The target is a virion structural protein, or possibly one domain of it: MNIEQFVVRARQADNNEPNKTTERKLALEFAAHVNFITTTDYSRTRATEHAEAALRIIVMLGIRLGLTDDDLEHGLYNPATSDGVLVQAGFSSVAAAFDSVVGHQEPLRCWLHAVATFKAVLGIRSIGFDKALTDFLIPA

The starting design is a 66-residue minibinder: MGEKLVQIGALASRYIDESFEKGEIPTLEDFKRKYPKEIQKIVGDDPELKENADELAELIIRPRLQ

Predicted structure:
């Protein structure tokens, strides 16, 4: 299944990464990409490129937070929230991503919500989640 | 906290669009000069939020110069 392979590839990428990016920086970069998707009228191609980057970043954030492969797969399989307003879904996703970094209580729950609301952003922008997921698995 | 950073991002995007409309080059320092009240209302006196907001605005503004 592509999701399980995606998680394996993300773990491999993290293992090969010389420790350059903190959880805080990942959350900020995620926010910048989500901001692009929610506030610009750029072509669907450019919005899709930002979505691919954001998806890789949020999965890497989950890894840096210490989430297990089962947790990551659960979040990636989890359905989008039913938020029908683009800017509101973007707010929720960015807020949840930061809450996973700075909150003391439930980083998994915050991370799961960030992913579910991010999937809602993609749905509203008509960007295929599966398309963003497949590109991660094909590094070249 | 994240909701306030999204507000900063939206403000920075508006600043970029206005700058391009005027034919001006957007910069972080010019952004902070033109929207000091709006930024202050969002970040208040929280030094961590202020640092995160500056970094987020730079991440948004800098790529659009390319």

The site is mostly helical. Binder helix 1 rests Leu5 and Val6 on a hydrophobic patch formed by target Phe91, Val94 and Phe98. Helix 4 lays Leu56, Leu59 and Ile60 along the target helix bearing Leu28, Ala31 and Ala32, while target Arg24, Asn35 and Thr39 offer polar contacts. All structures and binding effects described here are computed, not measured.

## Step 1: S13R, E55P

With S13R and E55P, the modelled interaction gets weaker. Binder Ser13 hydrogen-bonds to target Asn35 and Thr39, and binder Glu55 forms a salt bridge with target Arg24. The variant has no reliable pose, but proline cannot keep that bridge and probably strains helix 4.

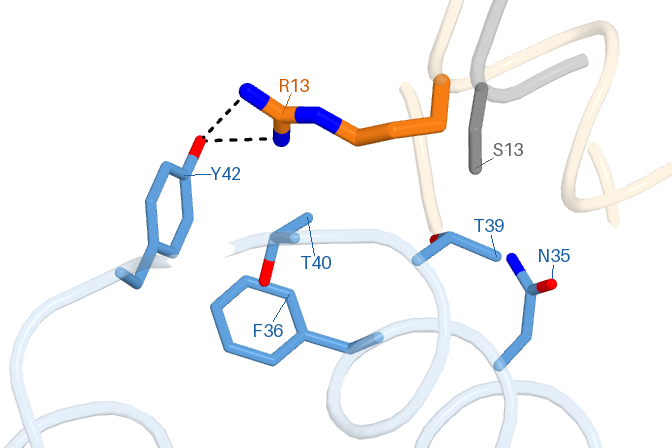
S13R, with the old side chain in gray, the new one in orange, and target residues including Asn35 and Thr39 in blue. These views use one predicted model apiece and draw its polar contacts as dashes; the discussion ignores those that don't recur across predictions.

## Step 2: E3D, S13G

The pair E3D and S13G underperforms the starting design in silico. Binder Glu3 only grazes target Ala95, so suspicion falls on Gly13, which lacks serine's hydroxyl and tends to loosen helices. The new contacts are uncertain.

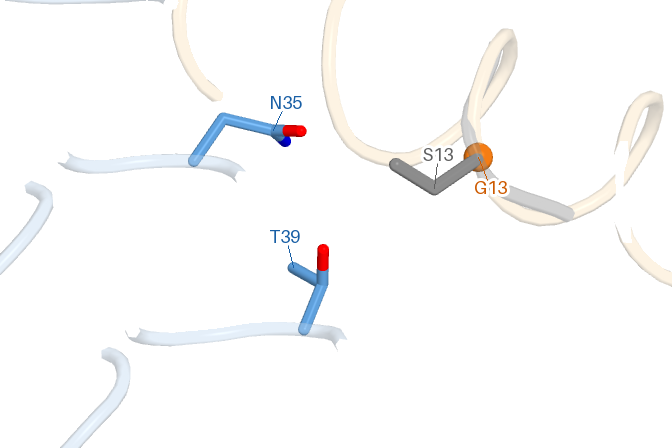
S13G laid onto the earlier pose, beside target Asn35 and Thr39.

## Step 3: E3L, E48Q, R64A

Predicted binding is essentially unchanged by E3L, E48Q and R64A. Binder Leu3 skims target Ala95 as glutamate does, and Gln48 just reaches target Arg24. Ala64 trades packing against target Phe36 for a faint touch on Tyr42, and binder Gly9 loses its backbone hydrogen bond to target Asn35. The lost contacts appear dispensable, but the edits are not kept.

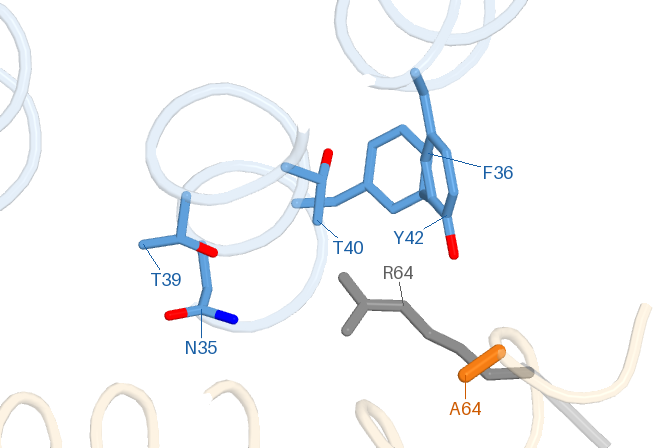
R64A near target Phe36 and Tyr42.

## Step 4: E3Q, E48F

E3Q with E48F performs about as well as the starting design in silico and is not carried forward. Neither original glutamate has a firm hold on the target, which may explain the tolerance, although the replacements cannot be placed reliably.

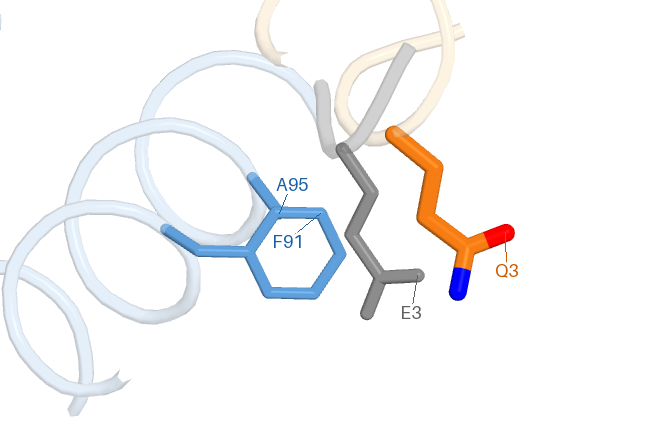
E3Q beside target Phe91 and Ala95.

## Step 5: A10L, S13A, R64H

Together, A10L, S13A and R64H are disfavored by the calculation. Binder Ala10 originally brushes target Asn35, and Arg64 leans on target Phe36. Losing the hydrogen bonds of binder Ser13 is a plausible cost, but no dependable model of the variant confirms it.

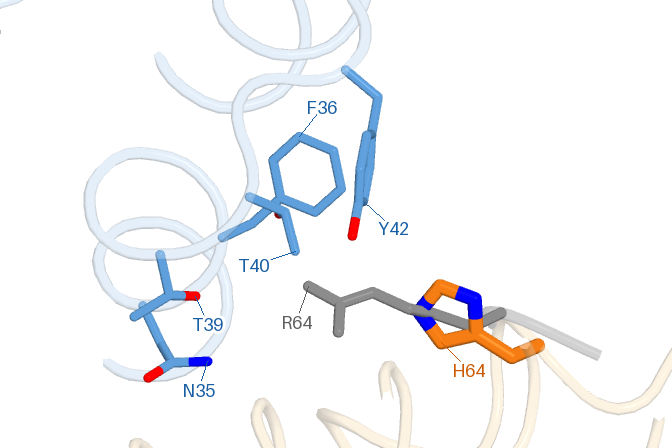
R64H with target Phe36, Thr39 and Tyr42.

## Step 6: L5F, L56V

Combining L5F and L56V is expected to reduce affinity. Binder Leu5 sits against target Phe98, and binder Leu56 covers target Ala31 and Ala32. The new arrangement is unresolved; phenylalanine may crowd its neighbor, while the shorter valine may fall short of the alanines.

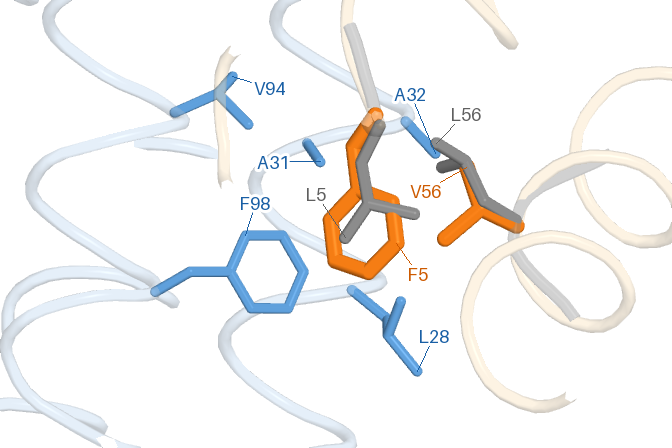
L56V and L5F overlaid on the earlier pose, with target Ala31, Ala32 and Phe98.

## Step 7: G9R, L59V, R64F

G9R, L59V and R64F are predicted to weaken binding. Binder Gly9 lies close enough for its backbone to bond with target Asn35, so arginine may lack room. Valine could also thin the contact of binder Leu59 with target Leu28 and Glu29. Both ideas rest on the starting structure, since the variant's placement is unclear.

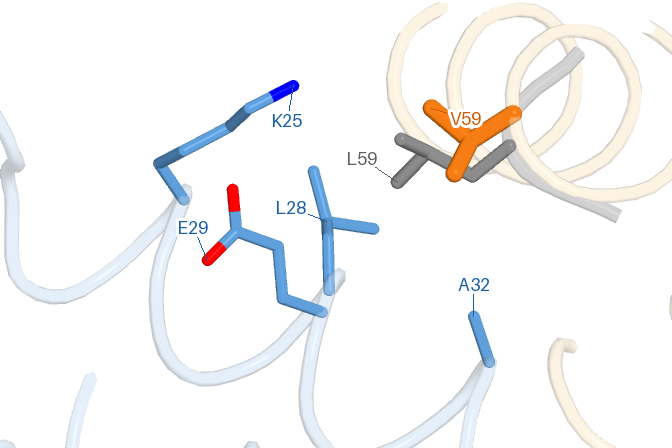
L59V superimposed on the earlier pose, near target Leu28 and Glu29.

## Step 8: N52W, R64T

After N52W and R64T, the modelled interaction is about as strong as before. Binder Trp52 replaces a hydrogen bond to target Arg24 with packing across Arg24, Leu28, Phe98, Val101 and Val102, and the binder's N-terminal end gains contacts too.

However, Thr64 lets go of target Phe36, and binder Gly9, Ser13 and Leu56 lose their respective contacts with target Asn35, Thr39 and Ala31. Gains and losses seem to cancel, and the starting design stays.

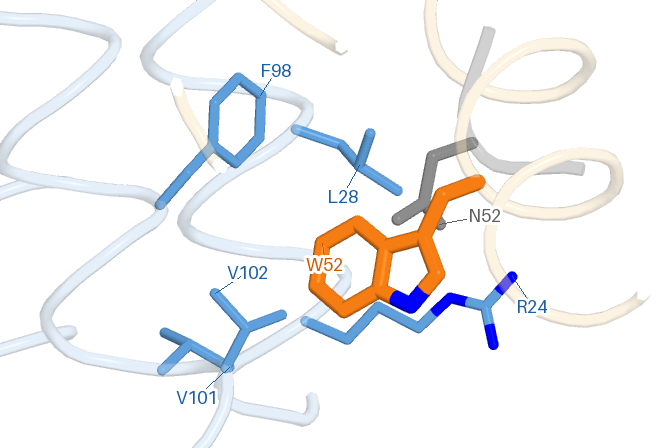
N52W among target Arg24, Leu28, Phe98, Val101 and Val102.

## Step 9: L5I, N52F, E55W

The variant carrying L5I, N52F and E55W underperforms in silico. Its pose is uncertain, but the aromatic rings cannot reproduce the hydrogen bond and salt bridge that binder Asn52 and Glu55 make with target Arg24. Isoleucine may also fit target Phe98 less well than leucine.

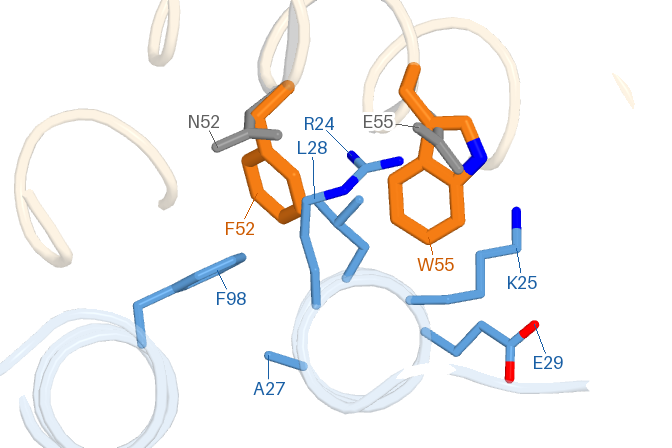
E55W and N52F laid onto the earlier pose, near target Arg24, Leu28 and Phe98.

## Step 10: G2W, N52K

Introducing G2W and N52K weakens the modelled interaction. Binder Gly2 lightly touches target Val94, Ala95 and Phe98, perhaps leaving little space for tryptophan, and Lys52 would bring positive charge near target Arg24. Without a trustworthy pose, either explanation remains open.

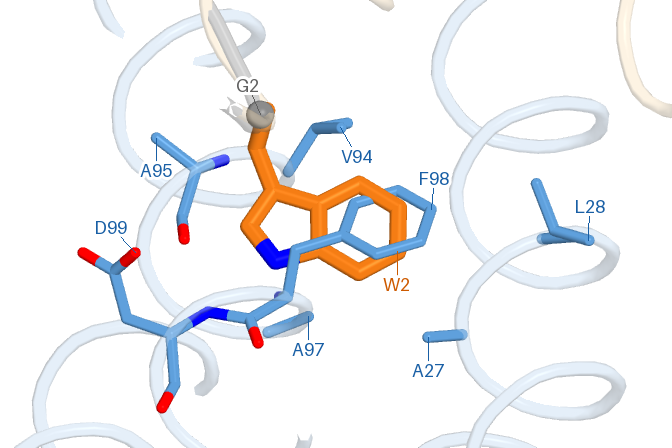
G2W overlaid on the earlier pose, beside target Val94, Ala95 and Phe98.

## Step 11: E48Y, E55P

E48Y plus E55P is disfavored by the calculation. Binder Glu48 has no lasting target contact and tolerates other replacements, making proline the likelier cause. Although the new geometry is unknown, it again removes the charge that pairs with target Arg24.

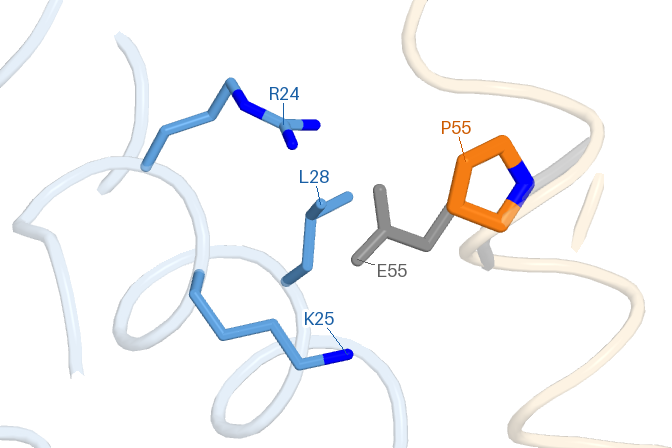
E55P on the earlier pose, with target Arg24, Lys25 and Leu28.

## Step 12: A10L, S13N

A10L and S13N are predicted to strengthen binding, and both are carried forward in the best design so far. Where alanine only brushes target Asn35, binder Leu10 reaches the hydrophobic ring of target Phe91. Asn13 keeps a hydrogen bond to target Asn35, though not to Thr39. Binder Leu59 gains contact with target Ala32, while binder Gly9 loses its backbone bond.

A10L also appears in the disfavored step 5, so its companions matter. Added packing may pay off here because position 13 can still hydrogen-bond, but neither edit is tested alone.

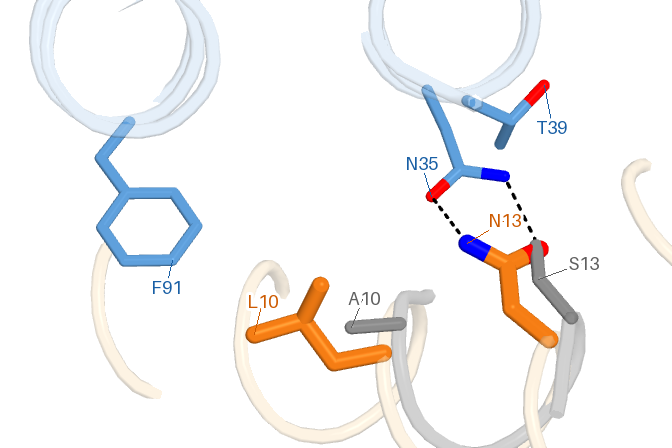
S13N and A10L with target Asn35, Thr39 and Phe91.

## Step 13: N52R, E55Y, L56Y

Adding N52R, E55Y and L56Y makes the modelled interaction much weaker than that of the best design so far. No convincing pose emerges. Target Arg24 would lose its salt bridge and face another arginine, while tyrosine is probably too large for the space binder Leu56 fills over target Ala31 and Ala32.

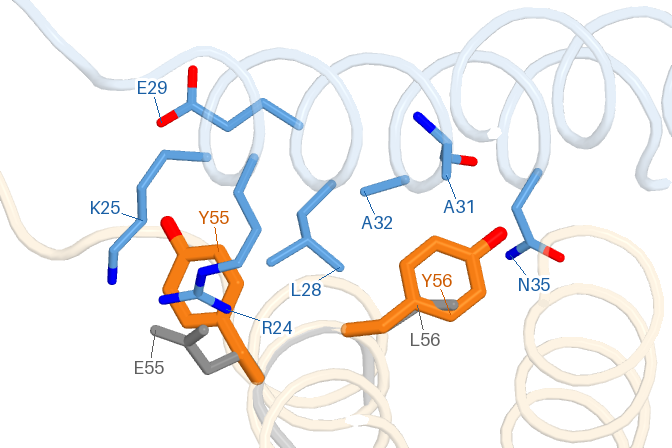
L56Y and E55Y superimposed on the earlier pose, near target Arg24, Leu28, Ala31 and Ala32.

## Step 14: E3G, L56N, L65V

E3G, L56N and L65V are expected to reduce affinity sharply. Binder Glu3 and Leu65 make little or no target contact, which points to position 56. The variant cannot be positioned with confidence, but a polar amide would be a poor match for the methyl groups of target Ala31 and Ala32.

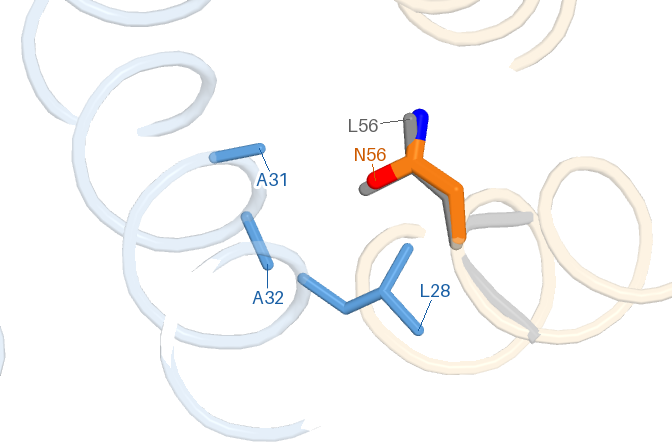
L56N laid onto the earlier pose, beside target Leu28, Ala31 and Ala32.

## Step 15: L5F, V6I, L56W

With L5F, V6I and L56W, the variant underperforms the best design so far in silico. Each edit enlarges a side chain already seated against the target, including Val6 on target Phe91 and Val94. Crowding is a reasonable guess, though the new contacts are undetermined.

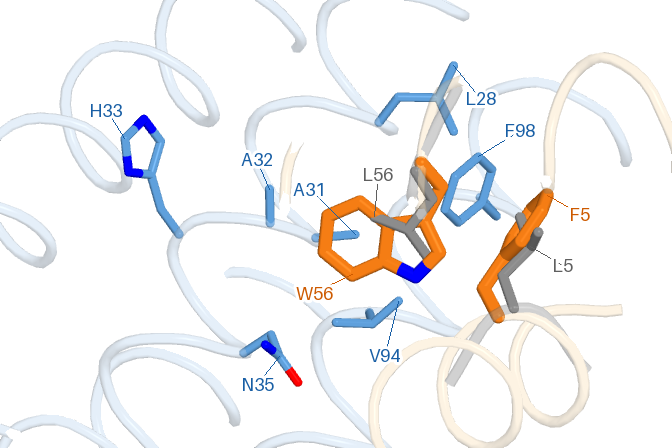
L56W and L5F overlaid on the earlier pose, with target Ala31, Ala32 and Phe98.

## Step 16: V6A, Y35K, P63L

V6A, Y35K and P63L are strongly favored by the calculation, and all are kept. Binder Pro63 has no stable target contact, whereas Leu63 nestles against target Ala32, His33 and His50 and may also steady helix 4. The smaller Ala6 retains target Phe91 and Val94 and adds Ala95, perhaps letting helix 1 settle closer. Binder position 35, in a loop, stays off the interface, so contacts suggest no role for it.

Elsewhere, binder Gln7 meets target Phe91, and the backbone of binder Gly2 bonds to target Asp99. Binder Asn13 shifts its hydrogen bond to the backbone of target Asn35, while binder Leu56 and Leu59 release target Ala32. The predicted gain belongs to the combination.

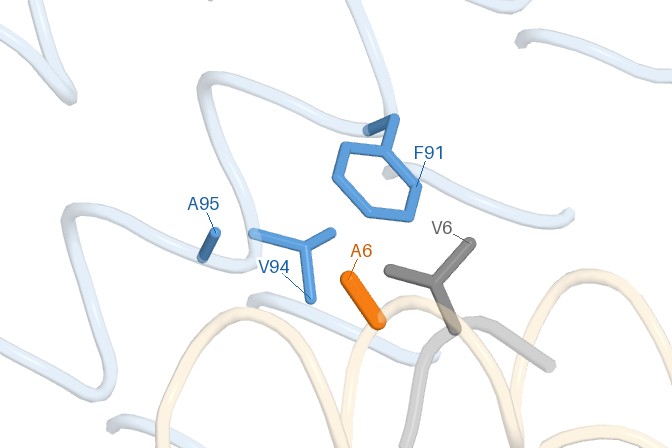
V6A beside target Phe91, Val94 and Ala95.

## What this target wants

The best design overall carries V6A, A10L, S13N, Y35K and P63L, and far outperforms the start in silico: MGEKLAQIGLLANRYIDESFEKGEIPTLEDFKRKKPKEIQKIVGDDPELKENADELAELIIRLRLQ

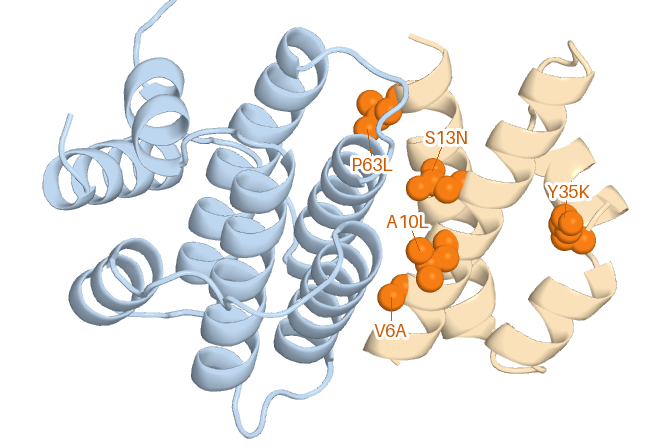
The final complex, with the target pale blue, the binder pale orange, and side chains that differ from the start as orange spheres.

The final interface is predicted with confidence. The calculations favor small to medium aliphatic side chains on both contacting helices. Binder Leu5, Ala6 and Leu10 cover target Phe91, Val94, Ala95 and Phe98. Binder Leu56, Leu59, Ile60 and Leu63 follow the target helix from Leu28 to Asn35, with Leu63 extending to target His50.

Around this core, the predictions favor a compact hydrogen-bonding residue at binder position 13, facing target Asn35. Target Arg24 is best met by acidic and neutral polar partners: binder Glu51, Asn52 and Glu55, the last also pairing with target Lys25. Binder positions 3, 48 and 64 look more forgiving.

Because every step combines edits, the cautions are inferences. The predictions argue against replacing binder Leu5 or Glu55, putting bulk at Gly2 or Gly9, or introducing positive charge at position 52. They especially favor keeping Leu56, where smaller, larger and polar replacements all appear only in variants predicted to bind more weakly.